# Reshaping a minibinder for 5-carboxymethyl-2-hydroxymuconate isomerase

The target, 5-carboxymethyl-2-hydroxymuconate isomerase from Gammaproteobacteria: MPHFIIEYSEMIATEVQIPALLDAVHAAALSSELFPESHIKTRVIPVKFYRVGGGGHSFIHAQLRMKFGRSDAQKRALSHSVLAAIKNQRWPADVVTVEVVDMDVASYAKYIL

The starting binder, 66 residues long: GPSRAELQAEMIAIMREAVRRVHEAEAAGDPGEDFRFDLRLYLLYMRSDDDDEEDMARIIRLYRRR

The predicted pose of the binder on its target:
Amino acid sequence: MPHFIIEYSEMIATEVQIPALLDAVHAAALSSELFPESHIKTRVIPVKFYRVGGGGHSFIHAQLRMKFGRSDAQKRALSHSVLAAIKNQRWPADVVTVEVVDMDVASYAKYIL
Amino acid sequence: GPSRAELQAEMIAIMREAVRRVHEAEAAGDPGEDFRFDLRLYLLYMRSDDDDEEDMARIIRLYRRR
């Protein structure tokens, strides 16, 4: 169930550079020991049109979506670990944010070939 | 046998309560037999495939054996 979705201001990174962002978030999630690796779905999404505050600021935002059951402490540790992993790569983003979202387990559907 | 939706609803009901009890016991620093049982449910749930009927049935069977 875990979906890690990273949106970023497209001008901060080239297509050659951006896999490092994906890899850092995926590795942080794996290091947390909260998820089997085979369940983790990580992706990066370049954003062309956006406004942060009054404008002129770039961003990275990570949404860490997962099934319910982790404690508040586990969620805080994960969000801080992911934030640190992104910050350590020193992207030219004016703001970096991370959120944890408990997904609705009852309505989640999956199909695997 | 039960439908997928019925298995899921029962598993969710079991896990909402077990998760609550695990977190309460951890916060209180009061591990015991009930905590160890609830922790087994919790770990099985966290490793389970989200909509795999056998995984859901396994959680339900463990709960019912208590």

The site takes in the target's loop from Lys67 to Ser71, its stretch from Val105 to Lys110, and Met1. The binder meets it with two helices and the loop after helix 2. All structures and outcomes here are computed, not measured, so real binding may differ.

Each round makes one swap in the parent sequence, the best design up to that point.

## Near the target's Val105 and Lys110

How would swapping glutamine 8 to lysine change the interaction with the target?

Prediction: It would strengthen it. In helix 1, Gln8 hydrogen-bonds to the backbone of target Val105 and rests on Ala106. Lys8 keeps both contacts, packs against Val105 and adds a bond to the backbone of target Tyr108. Its long, positive side chain probably suits these backbone oxygens. Binder Ser48 loses a bond to target Lys67, but Lys8 joins the parent sequence.

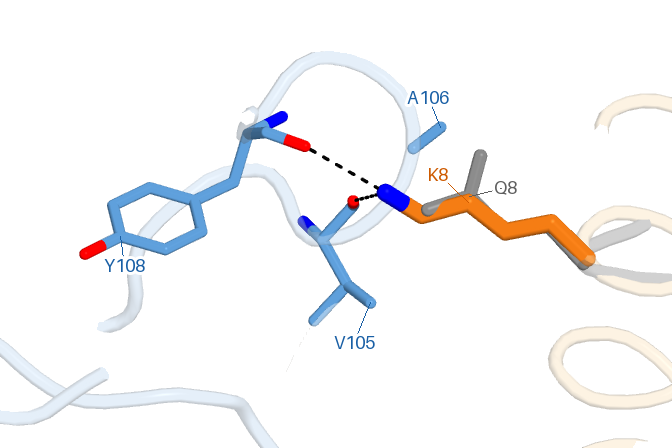
Glutamine 8 to lysine beside target Val105, Ala106 and Tyr108, with the old side chain gray, the new one orange and target residues blue. The close-ups each come from a single predicted structure, whose polar contacts are dashed; the text counts only contacts that most of the models share.

Is the aspartate 51 to glutamate variant the better binder?

Prediction: No, it is comparable. In the binder's loop, Asp51 only grazes target Tyr108, Ala109 and Lys110. The longer glutamate settles against the last two without apparent benefit, so Asp51 stays.

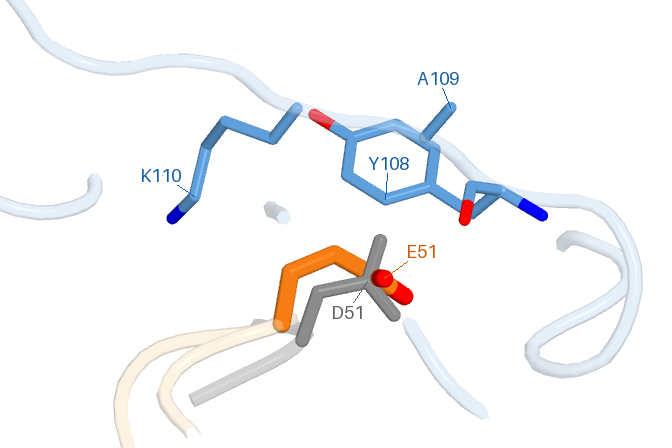
Aspartate 51 to glutamate near target Tyr108, Ala109 and Lys110.

## Around the target's Lys67 to Ser71 loop

Would valine 19 to histidine count as an affinity-maturing swap?

Prediction: No, it erodes affinity. Val19 in helix 1 lies against target Gly69, and histidine adds a bond to that backbone. Other contacts form too, but binder Ile12 and Met15 leave target Phe68, and binder His23 loses its bond to Gly69. The ring may be too bulky here. Val19 is kept.

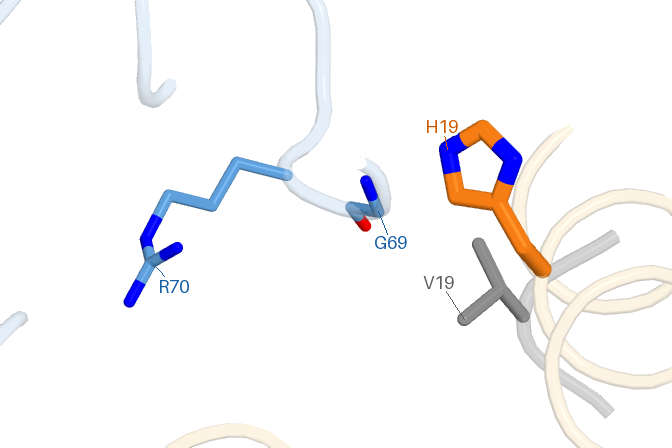
Valine 19 to histidine beside target Gly69 and Arg70.

Where does histidine 23 to phenylalanine land relative to the parent sequence?

Prediction: Below it. One helical turn further on, His23 hydrogen-bonds to the backbone of target Gly69 and touches Ser71. Phenylalanine lies across Gly69, Arg70 and Ser71, but a large nonpolar ring probably suits this polar patch poorly. The swap is dropped.

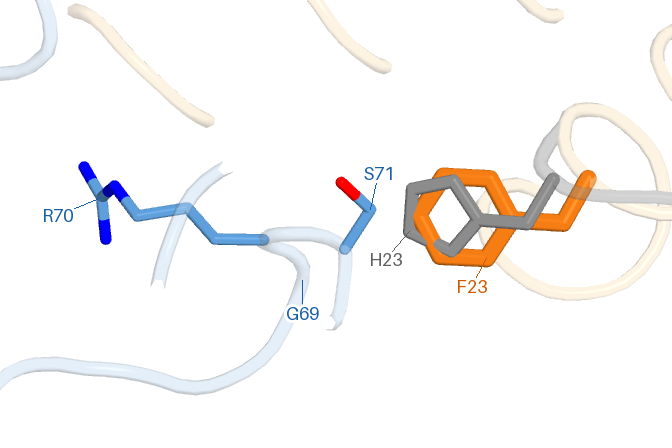
Histidine 23 to phenylalanine beside target Gly69, Arg70 and Ser71.

Is aspartate 50 to glutamate a good or bad idea for binding?

Prediction: Neither, as binding holds steady. Asp50 in the binder's loop rests on target Met1. Glutamate adds a bond to the Met1 backbone, packing with target Lys67 and Val105, and a salt bridge to Lys67. These contacts do not explain the flat result, and Asp50 stays.

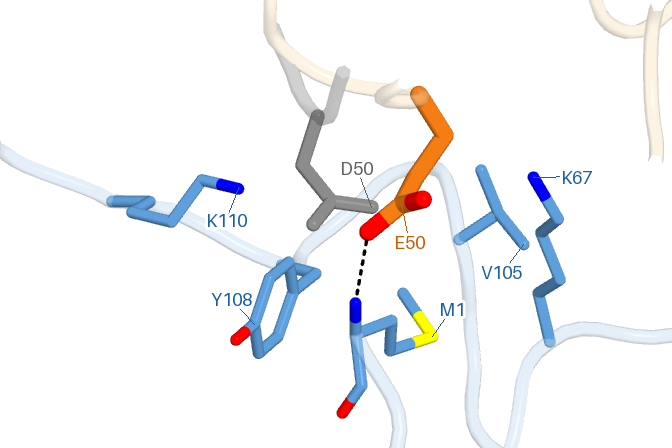
Aspartate 50 to glutamate among target Met1, Lys67, Val105, Tyr108 and Lys110.

Would tyrosine 45 to glutamine hurt the binder's grip?

Prediction: Yes, severely. Tyr45 in helix 2 packs against target Lys67 and Phe68, bonding to Lys67 through its own backbone and also to the backbone of Phe68. With glutamine, the binder has no reliable modelled position, which suggests the aromatic side chain is an anchor. Tyr45 is retained.

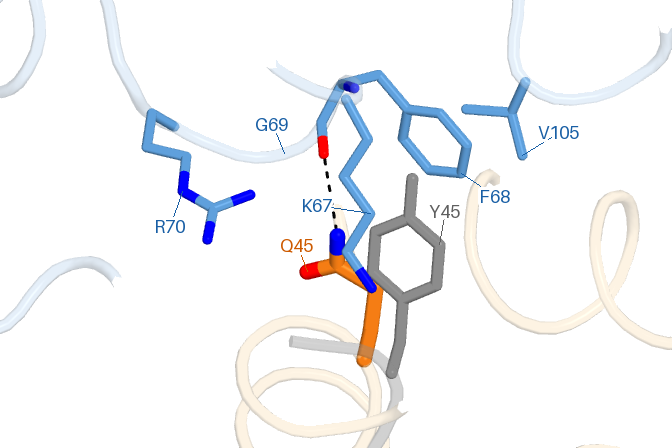
Tyrosine 45 to glutamine near target Lys67, Phe68, Gly69, Arg70 and Val105.

## The binding faces of helices 1 and 2

What would lysine 8 to glutamate do to the interaction?

Prediction: It would weaken it. The lysine's bonds to the backbone of target Val105 and Tyr108 vanish, and glutamate merely brushes Val105 and Ala106. Binder Tyr42 also leaves target Gly69. A carboxylate cannot donate hydrogen bonds to backbone oxygens, which likely explains the drop. Lys8 stays.

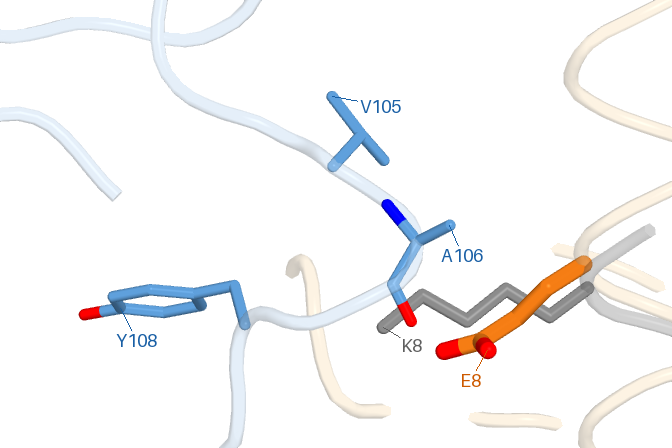
Lysine 8 to glutamate beside target Val105, Ala106 and Tyr108.

Does arginine 16 to leucine make a better binder?

Prediction: No, a similar one. Both side chains pack from helix 1 onto target Phe68, so nonpolar contact seems to matter more here than charge. The parent sequence keeps Arg16.

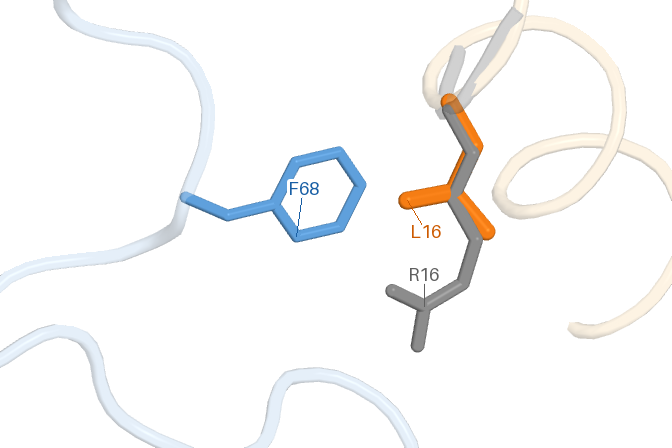
Arginine 16 to leucine against target Phe68.

Would methionine 46 to aspartate mature affinity?

Prediction: No, it lowers affinity. Met46 in helix 2 covers target Gly69 and Arg70. Aspartate trades that packing for a salt bridge to Arg70 and a bond from its own backbone to target Lys67. The charge pair apparently cannot repay the lost cover, so Met46 remains.

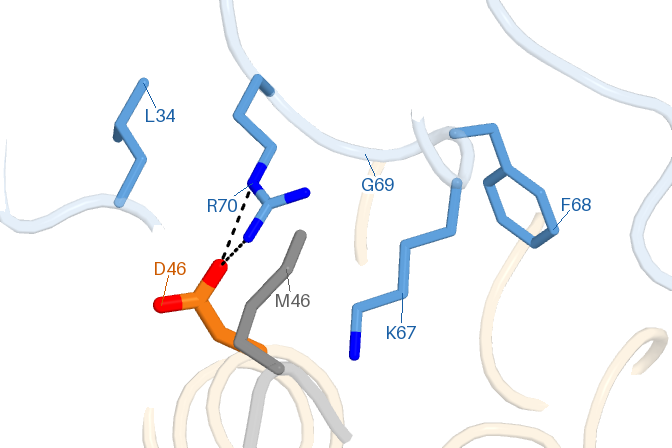
Methionine 46 to aspartate near target Leu34, Lys67, Phe68, Gly69 and Arg70.

How does tyrosine 45 to glutamate compare with the parent sequence?

Prediction: It falls far below. As with glutamine, the complex cannot be modelled with confidence. A negative charge near target Lys67 seems no substitute for a ring lying against Lys67 and Phe68, and the swap is discarded.

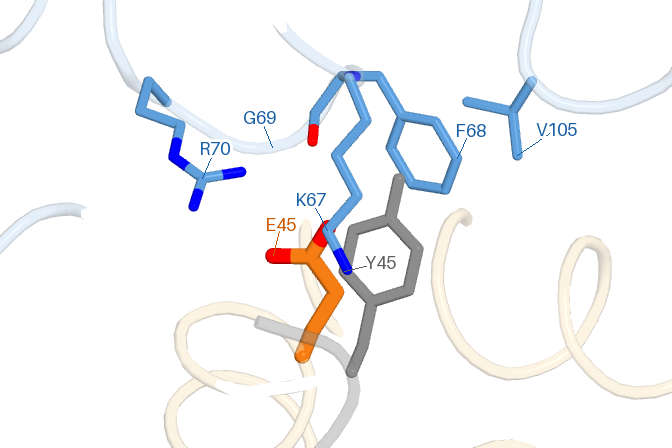
Tyrosine 45 to glutamate near target Lys67, Phe68, Gly69, Arg70 and Val105.

Is histidine 23 to glutamine good or bad for binding?

Prediction: Neither, as binding is about level. Glutamine only skims target Gly69, Arg70 and Ser71, and both it and binder Tyr42 lack the earlier bonds to the Gly69 backbone. The histidine's bond thus looks dispensable, and phenylalanine's drawback may be its bulk or lack of polarity. His23 stays.

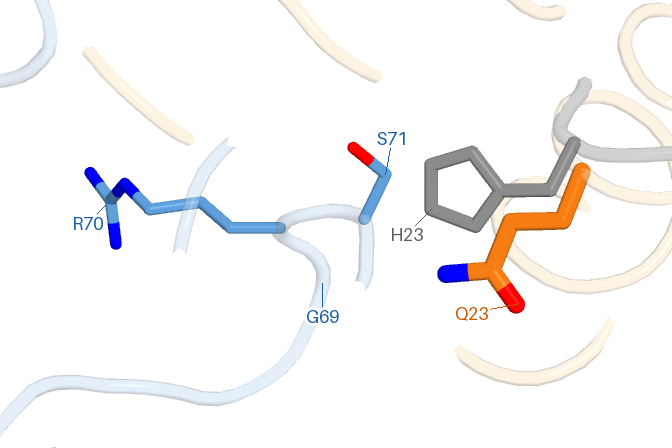
Histidine 23 to glutamine beside target Gly69, Arg70 and Ser71.

Would isoleucine 12 to glutamate loosen the binder's hold?

Prediction: Yes, it would weaken binding. Ile12 in helix 1 nestles against target Phe68, Val105 and Ala106. Glutamate still touches Phe68 and bonds to the Ala106 backbone, but sits near the like charge of target Asp104. Binder Arg16 gains a salt bridge to Asp104, while binder Lys8 loses its bond to Val105. An acid probably fits this greasy patch badly, and Ile12 is kept.

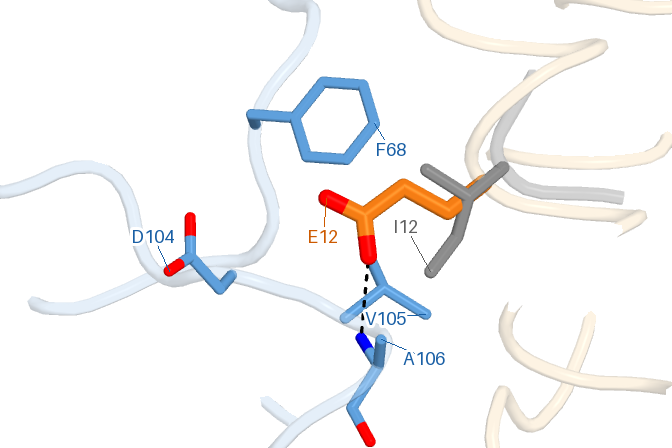
Isoleucine 12 to glutamate among target Phe68, Asp104, Val105 and Ala106.

How would lysine 8 to aspartate alter the interaction?

Prediction: It would weaken it greatly. Where lysine reaches target Val105, Ala106 and Tyr108, aspartate makes no lasting contact. It carries glutamate's charge with less reach, which may explain the steeper fall. Lys8 stays.

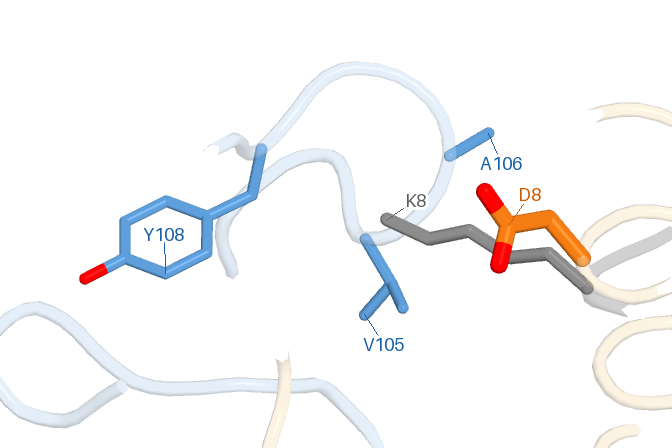
Lysine 8 to aspartate near target Val105, Ala106 and Tyr108.

## Around the target's Pro36, Lys67 and Gly69

Is the arginine 47 to tyrosine variant a stronger binder?

Prediction: No, it is about equal. Arg47, closing helix 2, hardly meets target Pro36 and His39. Tyrosine packs on Pro36 and bonds to the backbone of target Glu33, but these peripheral contacts seem to count for little. Arg47 remains.

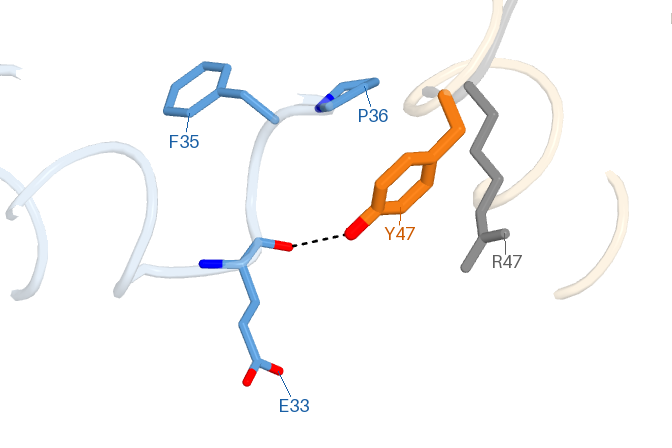
Arginine 47 to tyrosine near target Glu33, Phe35 and Pro36.

Would serine 48 to glutamine be affinity-maturing?

Prediction: Yes, it raises affinity. Ser48 in the binder's loop bonds through its backbone to target Lys67, whereas glutamine only brushes His39 and Lys67. Binder Asp49 also loses its salt bridge to target Lys110. The contacts do not account for the gain. Gln48 enters the parent sequence.

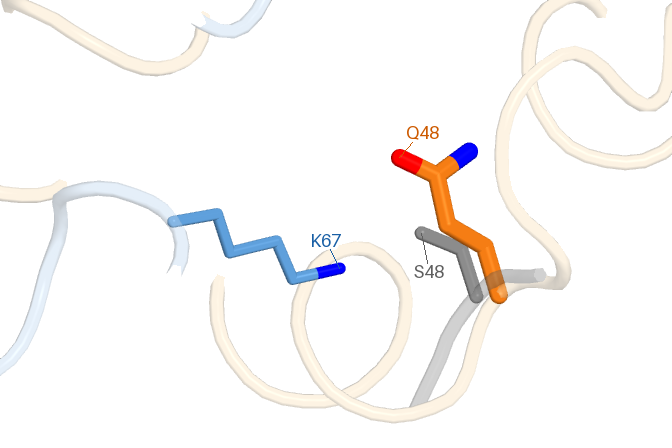
Serine 48 to glutamine beside target Lys67.

Where does valine 19 to threonine stand against the parent sequence?

Prediction: Above it. Threonine packs on target Gly69 as valine does, while binder Tyr42 loses its packing there. Unlike histidine, threonine keeps valine's size, and its hydroxyl may suit the exposed backbone, though no new bond appears. Thr19 is carried forward.

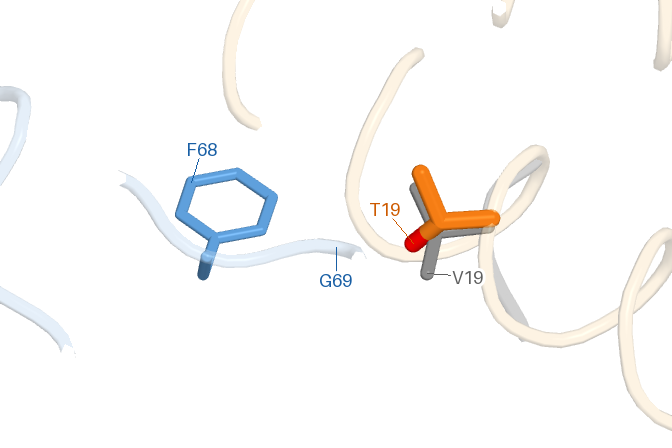
Valine 19 to threonine beside target Phe68 and Gly69.

## The whole interface

The best design overall carries Lys8, Thr19 and Gln48. It is predicted to bind far better than the starting binder, with a confidently modelled interface.

Its sequence: GPSRAELKAEMIAIMREATRRVHEAEAAGDPGEDFRFDLRLYLLYMRQDDDDEEDMARIIRLYRRR

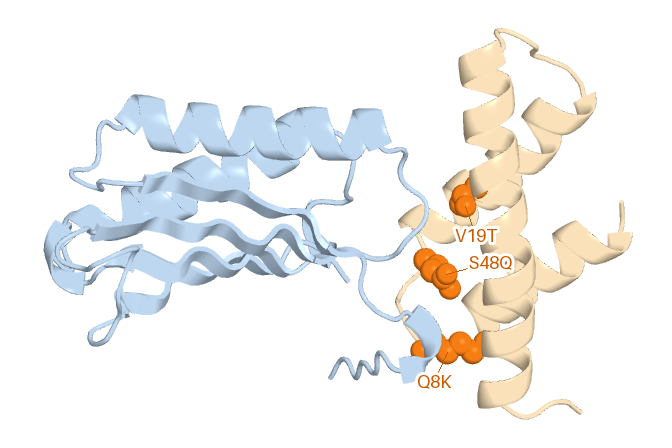
The final complex, with the target pale blue, the binder pale orange and side chains that differ from the start as orange spheres.

The predictions favor a binder that covers the target's Lys67 to Ser71 loop while reaching the backbone at Val105 and Tyr108. On helix 2, they favor aromatic Tyr45 against target Lys67 and Phe68, and nonpolar Met46 over Gly69 and Arg70. On helix 1, they favor a long, positive hydrogen-bond donor at 8, hydrophobic packing at 12, a compact threonine at 19 and a polar residue at 23. Glutamine is preferred to serine at 48, for unclear reasons, while 16, 47, 50 and 51 tolerate the swaps tried.

They argue against acids at binder positions 8, 12, 45 and 46, losing the ring at 45, histidine at 19 and phenylalanine at 23. An added hydrogen bond or salt bridge does not by itself bring a predicted gain, especially when it displaces packing.